The target was a DUF4258 domain-containing protein.

Target sequence: MELPDQQAFIDRKARENIEHPDGTQMDGSRHAITEMIQDQLTRSEVETALADCEIIEDYPTTHRSLPDCLVLGRLPNTQPLHAVAAIDEARDRIFVVTIYRPSPKRWEHDWRTRKSLLS

Starting nanobody, numbered sequentially along the chain: EVQLVESGGGVVQPGGSLRLSCAASGFTVSSYNMYWYRQAAGIERELIASILRSGTTNYVDSVKGRFTISRDNSENTMYLQMNSLRAEDTGLYYCAASVLVRRGGDTFVYQTYWGQGTLVTVSS

The predicted pose of the binder on its target:
């Protein structure tokens, strides 16, 4: 997949998943589900936030792994959401590896710029 | 080149209204998520309103019902209509856009671009 298409792929699958939430468009790890519960996030809130999310970091594929990226989404009342999403072209779906509410200790107010407190 | 230019700030009495404009160049305003932030003296910049590329709008509670974010593709401009202004709304207002940019090699990510800010003063 060419790089400009990664965001378009995520947008398409997340929006298709809202229309058909049967796991064929978007699936998630047990870890991601546990994190949703711990952060008091509903499935609907997360799925809606991912439909307008923005790739903020791209993680290069090293070997046999799927390409994944860190995305920023927005919850109601403008609250930020971060997720690591793997792009699975072969299965035509996204796989959500982890989900969390970003900490202001680690992220600037735009929620996409890492604080450089650690070198 | 991506640029954002705010205008429309000024001095207004409590209960008054202002409309801020954010003229964009280098991208189409409807293609990306866009934001209004404000910064009061001695406080960190805070996000107050967003308009997402799907058209979804979100607001912080302190402005909900009083402020309206919108955009006009024909003028490539985002707006913030501010009604029922209060002294607490005094501050420097920034527009921001998240624009997809190349980050070396084949990597593309969204980067935040900021306007210069426009000052809003609400005083009796």
């Amino acid at each position: 997949m060419e790089l400009p298409d990664q965001q378009a792929f995520i947008d398409r699958k997340a929006r298709e998943n809202i229309e058909h939430p049967d796991g064929t468009q978007m699936d998630g790890s047990r870890h991601a589900i546990t994190e949703m519960i711990q952060d008091q996030l509903t499935r609907s809130e997360v799925e809606t936030a991912l439909a307008d999310c923005e790739i903020i970091e791209d993680y290069p594929t090293t070997h046999r792994s799927l390409p994944d990226c860190l995305v920023l989404g927005r919850l109601p009342n403008t609250q930020p959401l971060h997720a690591v999403a793997a792009i699975d072209e072969a299965r035509d779906r996204i796989f959500v590896v982890t989900i969390y509410r970003p900490s202001p200790k680690r992220w600037e107010h735009d929620w996409r710029t890492r604080k450089s407190l650690l070198s | 080149e991506v640029q954002l230019v705010e205008s429309g700030g000024g001095v207004v009495q409590p209960g008054g209204s202002l409309r801020l404009s954010c003229a964009a160049s280098g991208f189409t305003v409807s293609s990306y998520n866009m934001y209004w932030y404000r910064q009061a003296a001695g406080i960190e910049r805070e996000l107050i309103a967003s308009i997402l590329r799907s058209g979804t709008t979100n607001y912080v509670d302190s402005v909900k019902g009083r402020f309206t974010i919108s955009r006009d593709n024909s003028e490539n401009t985002m707006y913030l209509q501010m009604n029922s202004l209060r002294a607490e709304d005094t501050g420097l207002y920034y527009c921001a856009a998240s624009v997809l940019v190349r980050r070396g090699g084949d990597t593309f990510v969204y980067q935040t671009y900021w306007g210069q800010g426009t000052l809003v003063t609400v005083s009796s």

Every structure and binding outcome here came from prediction, not measurement.

## Candidate 1

Isoleucine in place of Asn33, with leucine in place of Phe108, seemed to hurt predicted binding badly. In CDR1, Asn33 had hydrogen-bonded to the target's Glu54 and Asp52 backbone, which an isoleucine side chain cannot do. In CDR3, Phe108 had rested against target Leu3 and Pro4. No reliable pose emerged, and either change could have been responsible.

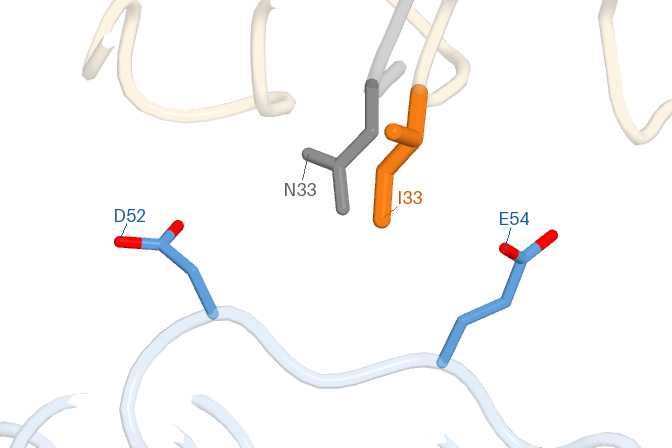
Isoleucine (orange) in place of Asn33 (gray), beside target Asp52 and Glu54 (blue). In every panel, a dashed line is a polar contact in that particular model; the text follows the consensus of the predictions, so the two can differ.

## Candidate 2

With isoleucine in place of Thr107 and leucine in place of Tyr110, the nanobody was a far weaker predicted hit than the running best. These CDR3 residues had both touched the target: Thr107 at Asp58, and Tyr110 at Gln7, Glu54 and Ile55, pairing backbones with the last. Losing the broad ring may have mattered, but the new pose was uncertain.

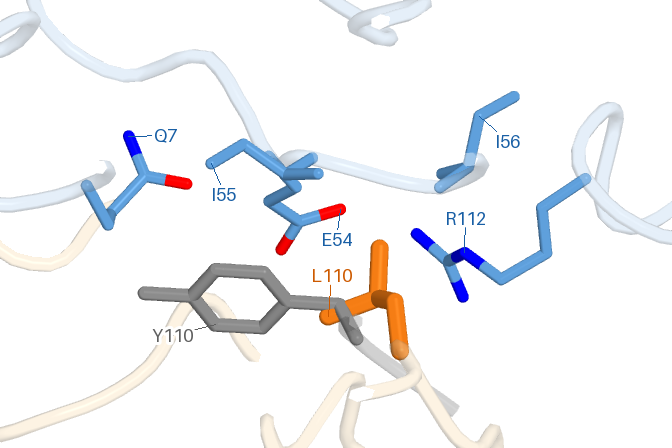
Leucine in place of Tyr110, overlaid on the earlier pose near target Gln7, Glu54 and Ile55.

## Candidate 3

Introduced into the running best, asparagine in place of Thr107 and glutamine in place of Tyr110 produced a large loss in predicted binding. The model could not place this variant reliably. Polar replacements fared poorly just as greasy ones had, perhaps because neither pair supplied tyrosine's flat surface.

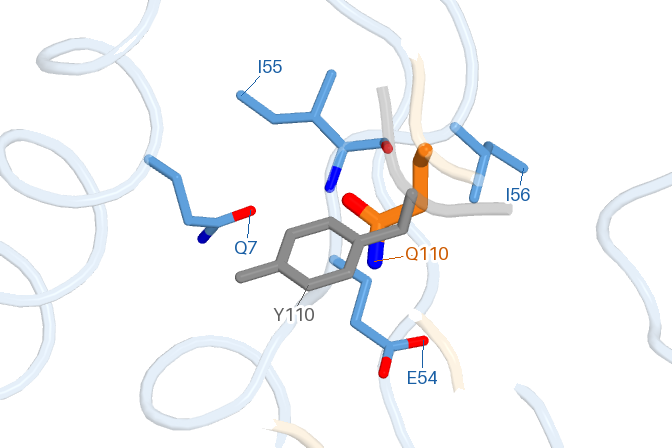
Glutamine in place of Tyr110, overlaid on the earlier pose near target Gln7, Glu54 and Ile55.

## Candidate 4

The CDR2 variant with arginine in place of Leu52 and glutamine in place of Arg53 behaved as a severely compromised binder in the model. Both original residues had leaned on target Asp52, and Arg53 had formed a salt bridge with target Asp11. Shifting the positive charge one position apparently could not substitute, though no dependable pose showed why.

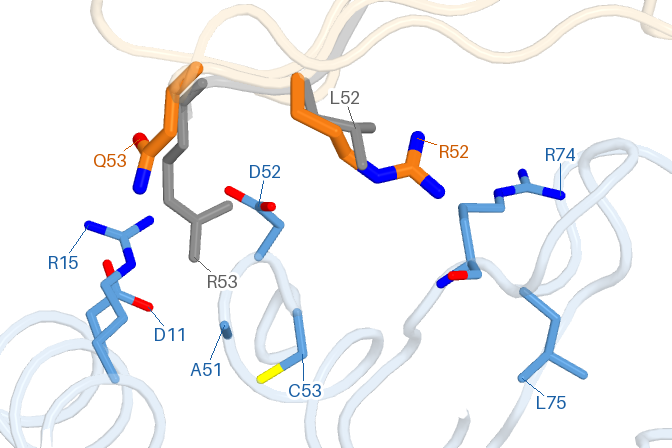
Arginine in place of Leu52 and glutamine in place of Arg53, overlaid on the earlier pose near target Asp11 and Asp52.

## Candidate 5

For glutamine in place of Ser98, predicted affinity was lower than for the running best. This CDR3 serine had hydrogen-bonded to target Glu54 and Arg112. Glutamine offers similar bonding but may have been too long for the space; its pose remained unresolved.

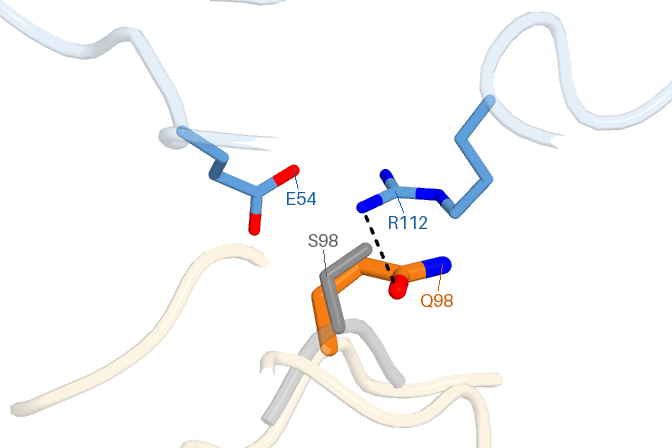
Glutamine in place of Ser98, beside target Glu54 and Arg112.

## Candidate 6

With lysine in place of Arg53, the predicted interaction was greatly strengthened. Lysine kept the salt bridge to target Asp11 and the contacts with target Asp52 and Cys53, without arginine's close approach to target Arg15. Relief of that like-charge repulsion plausibly explained the gain.

Elsewhere, binder Tyr110 gained a hydrogen bond to target Gln7, while binder Asn33 lost its packing against target Glu54 and binder Thr112 its bond to target Arg112. This candidate replaced the start as the running best.

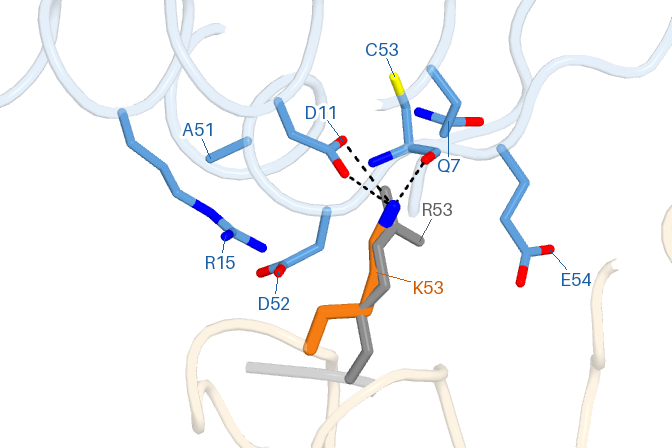
Lysine in place of Arg53, among target Asp11, Arg15, Asp52 and Cys53.

## Candidate 7

Asparagine in place of Leu52, with arginine in place of Ser98, seemed to hurt predicted binding severely. Leu52 had touched target Asp52, and Ser98 had bonded to target Glu54 and Arg112. A bulky cation beside that arginine could cause crowding and repulsion, but there was no trustworthy pose, and the asparagine may have contributed.

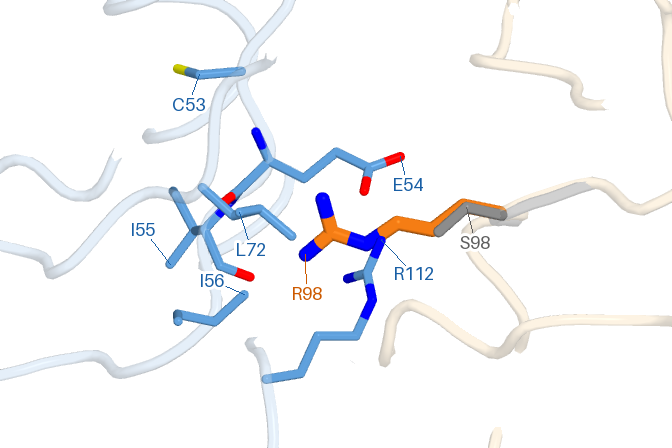
Arginine in place of Ser98, overlaid on the earlier pose near target Glu54 and Arg112.

## Candidate 8

The binder with arginine in place of Thr112 was a much weaker predicted hit than the running best. This CDR3 threonine had only grazed the target's own Arg112, so there was little contact to lose. Added bulk or like charge seemed the likelier cause, although the pose was uncertain.

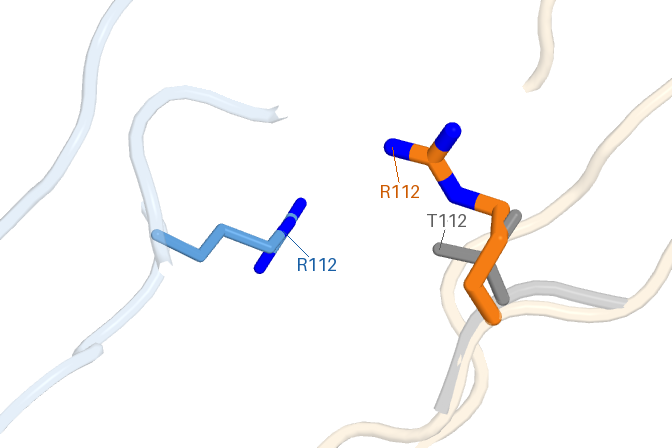
Arginine in place of binder Thr112, overlaid on the earlier pose near target Arg112.

## Candidate 9

Introduced together, asparagine in place of Ser98 and arginine in place of Tyr110 produced a loss in predicted binding. Asn98 kept the hydrogen bond to target Glu54 but merely rested against target Arg112. Binder Arg110 formed a salt bridge with that glutamate while bringing its charge close to that arginine, possibly offsetting the benefit. Target Glu54 also traded its hydrogen bond with binder Asn33 for one with Tyr35.

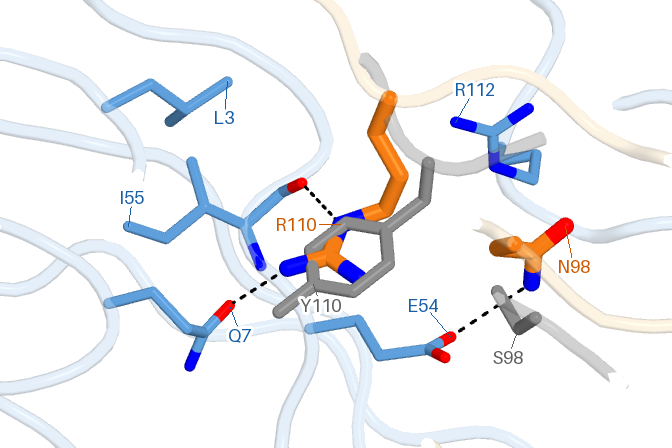
Asparagine in place of Ser98 and arginine in place of Tyr110, near target Gln7, Glu54 and Arg112.

## Candidate 10

The variant with tyrosine in place of Lys53 and lysine in place of Ser98 behaved as a badly compromised binder in the prediction. It gave up the charge that had paired with target Asp11 and added one where serine had met target Arg112. Either could have hurt, and no reliable pose distinguished them.

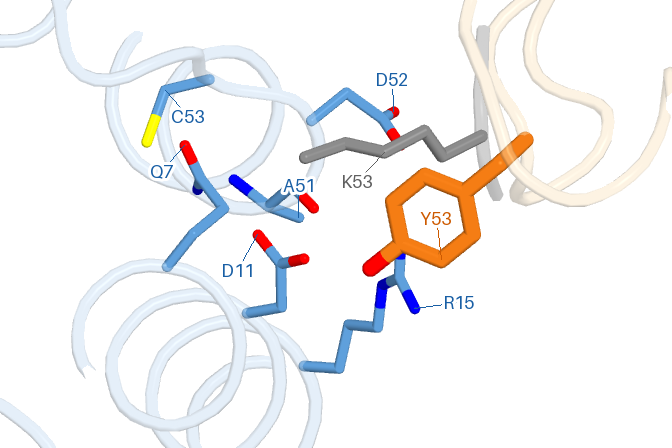
Tyrosine in place of Lys53, overlaid on the earlier pose near target Asp11, Arg15 and Asp52.

## Candidate 11

For tryptophan in place of Lys53, computed affinity was far lower than for the running best. The pose was doubtful, but a large neutral ring cannot form lysine's salt bridge with target Asp11. The site appeared to prefer a slender cation.

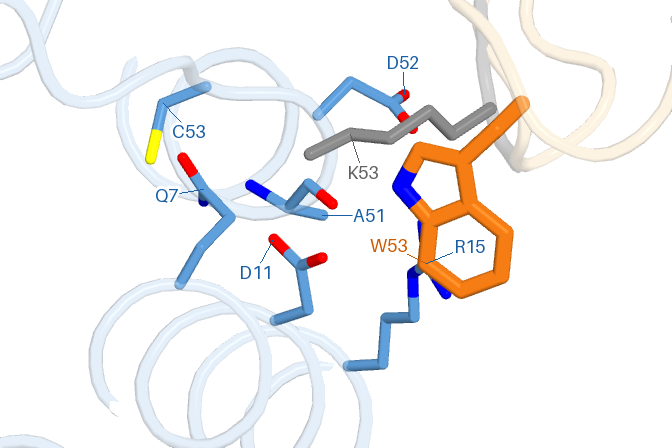
Tryptophan in place of Lys53, overlaid on the earlier pose near target Asp11, Arg15 and Asp52.

## Candidate 12

With serine in place of Asp106 and tryptophan in place of Phe108, the modelled interaction was strengthened. In CDR3, Asp106 had sat near the similarly charged target Glu2, whereas serine hydrogen-bonded to it. Trp108 also bonded to Glu2 and covered target Leu3 and Pro4, where phenylalanine in the running best had reached only Pro4. Binder Tyr110 regained packing against target Ile55. Either charge relief or the larger ring could have helped, and both changes were carried forward.

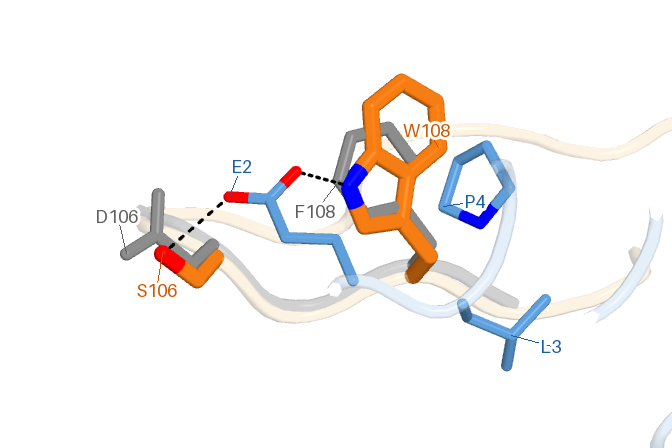
Serine in place of Asp106 and tryptophan in place of Phe108, beside target Glu2, Leu3 and Pro4.

## Candidate 13

Tryptophan in place of Tyr110 seemed to hurt predicted binding greatly. The new ring still lay against target Gln7 and Glu54, but lost the hydrogen bond to Gln7 and exchanged packing against target Ile55 for a bond to its backbone. Binder Ser98 also lost its bond to Glu54, suggesting that the extra bulk disturbed neighboring contacts.

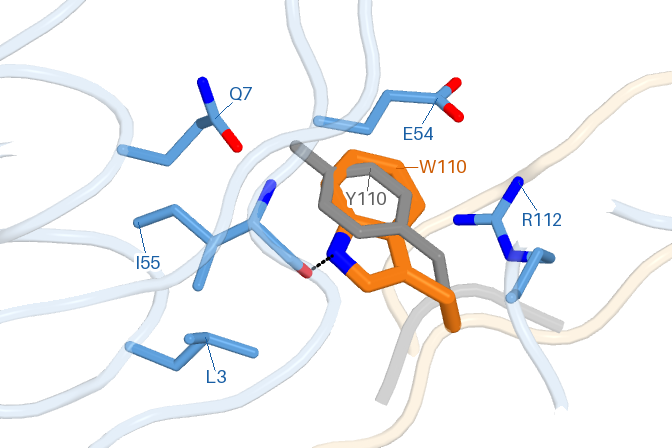
Tryptophan in place of Tyr110, near target Gln7, Glu54 and Ile55.

## Candidate 14

The binder with histidine in place of Tyr110 was a far weaker predicted hit than the running best. Histidine retained only the packing against target Glu54, losing Gln7 and Ile55. Its smaller ring probably lacked the reach to span the target's helix and strand.

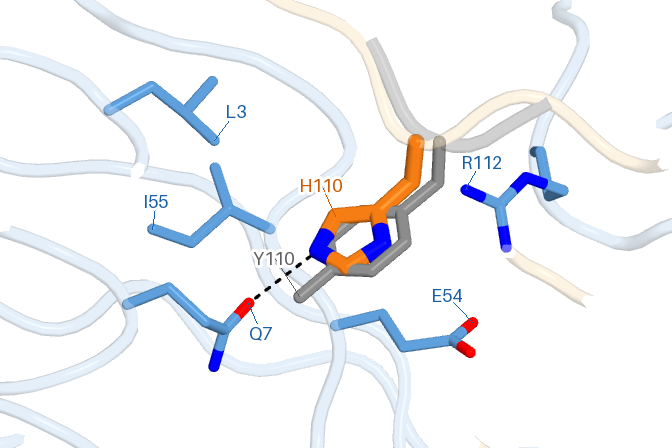
Histidine in place of Tyr110, near target Gln7, Glu54 and Ile55.

## Candidate 15

Introduced into the running best, glycine in place of Leu52 and aspartate in place of Gly104 produced a gain in predicted binding. Glycine only brushed target Asp52, where leucine had packed, and CDR3 position 104 made no consistent contact before or after. New packing appeared elsewhere: binder Thr56, Asp61 and Trp108 met target Thr48, Asn77 and Glu2, respectively. Removing leucine may have let the surfaces settle together, but neither change was tested alone. Both were kept.

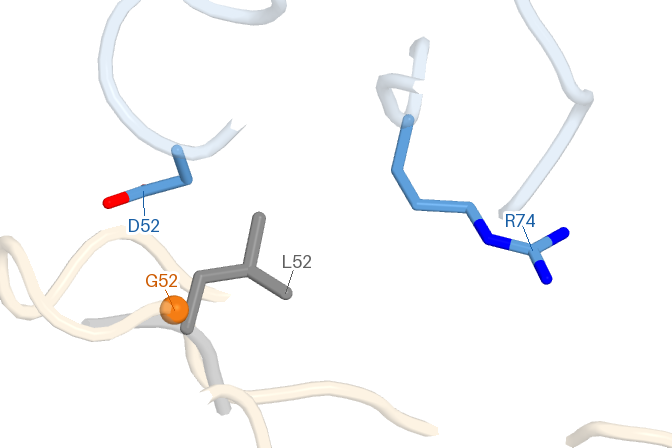
Glycine in place of Leu52, near target Asp52 and Arg74.

## Candidate 16

The variant with methionine in place of Tyr35 and threonine in place of Ser54 behaved as a compromised binder in the model. Tyr35 had only skimmed the target, while Ser54 had hydrogen-bonded to target Asp52 through both backbone and side chain. The nanobody adopted a different pose, with Met35 against target Thr113 and Thr54 bonded to target Glu54, so the loss could not be assigned to either change.

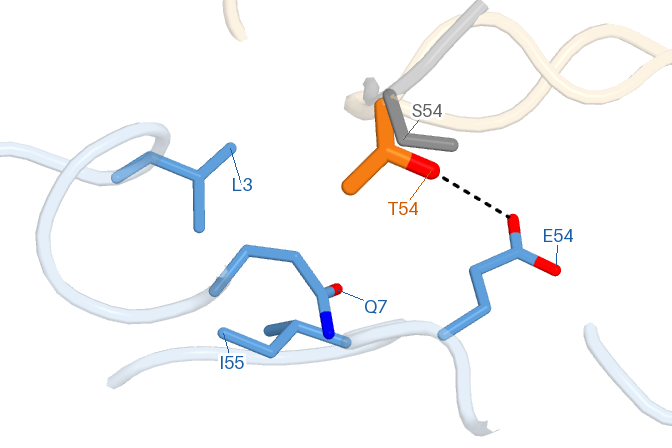
Threonine in place of Ser54, with the old binder overlaid on the new pose near target Gln7, Glu54 and Ile55.

## The overall best

Candidate 15 was the best design, with far better predicted binding than the start. It carried glycine in place of Leu52, lysine in place of Arg53, aspartate in place of Gly104, serine in place of Asp106 and tryptophan in place of Phe108.

Final sequence: EVQLVESGGGVVQPGGSLRLSCAASGFTVSSYNMYWYRQAAGIERELIASIGKSGTTNYVDSVKGRFTISRDNSENTMYLQMNSLRAEDTGLYYCAASVLVRRDGSTWVYQTYWGQGTLVTVSS

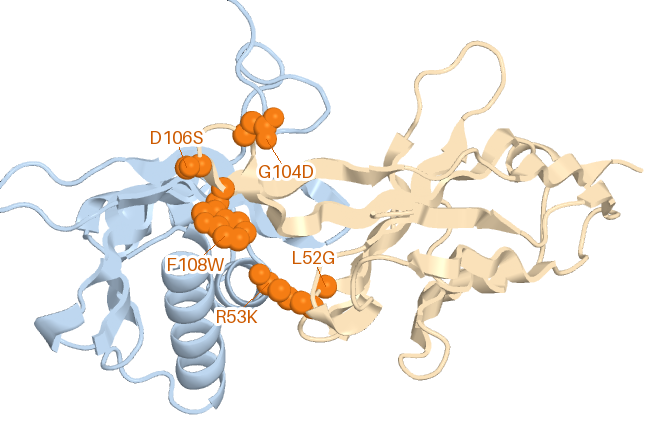
The final complex, with the target pale blue, the binder pale orange and the side chains that differ from the start as orange spheres.

## What the predictions favored

The clearest preferences were lysine at binder position 53, reaching target Asp11 while avoiding Arg15; tyrosine at 110, spanning target Gln7, Glu54 and Ile55; and a small serine at 98, bridging target Glu54 and Arg112. Binder Asn33 and Ser54 supplied short polar contacts around target Asp52 and Glu54. Paired changes supported a neutral hydrogen-bonding residue at 106 with tryptophan at 108, facing the target's N-terminus, and glycine at 52 with aspartate at 104.

The predictions argued against neutral replacements at 53, longer side chains at 98, larger or smaller rings at 110, and added positive charge near target Arg112.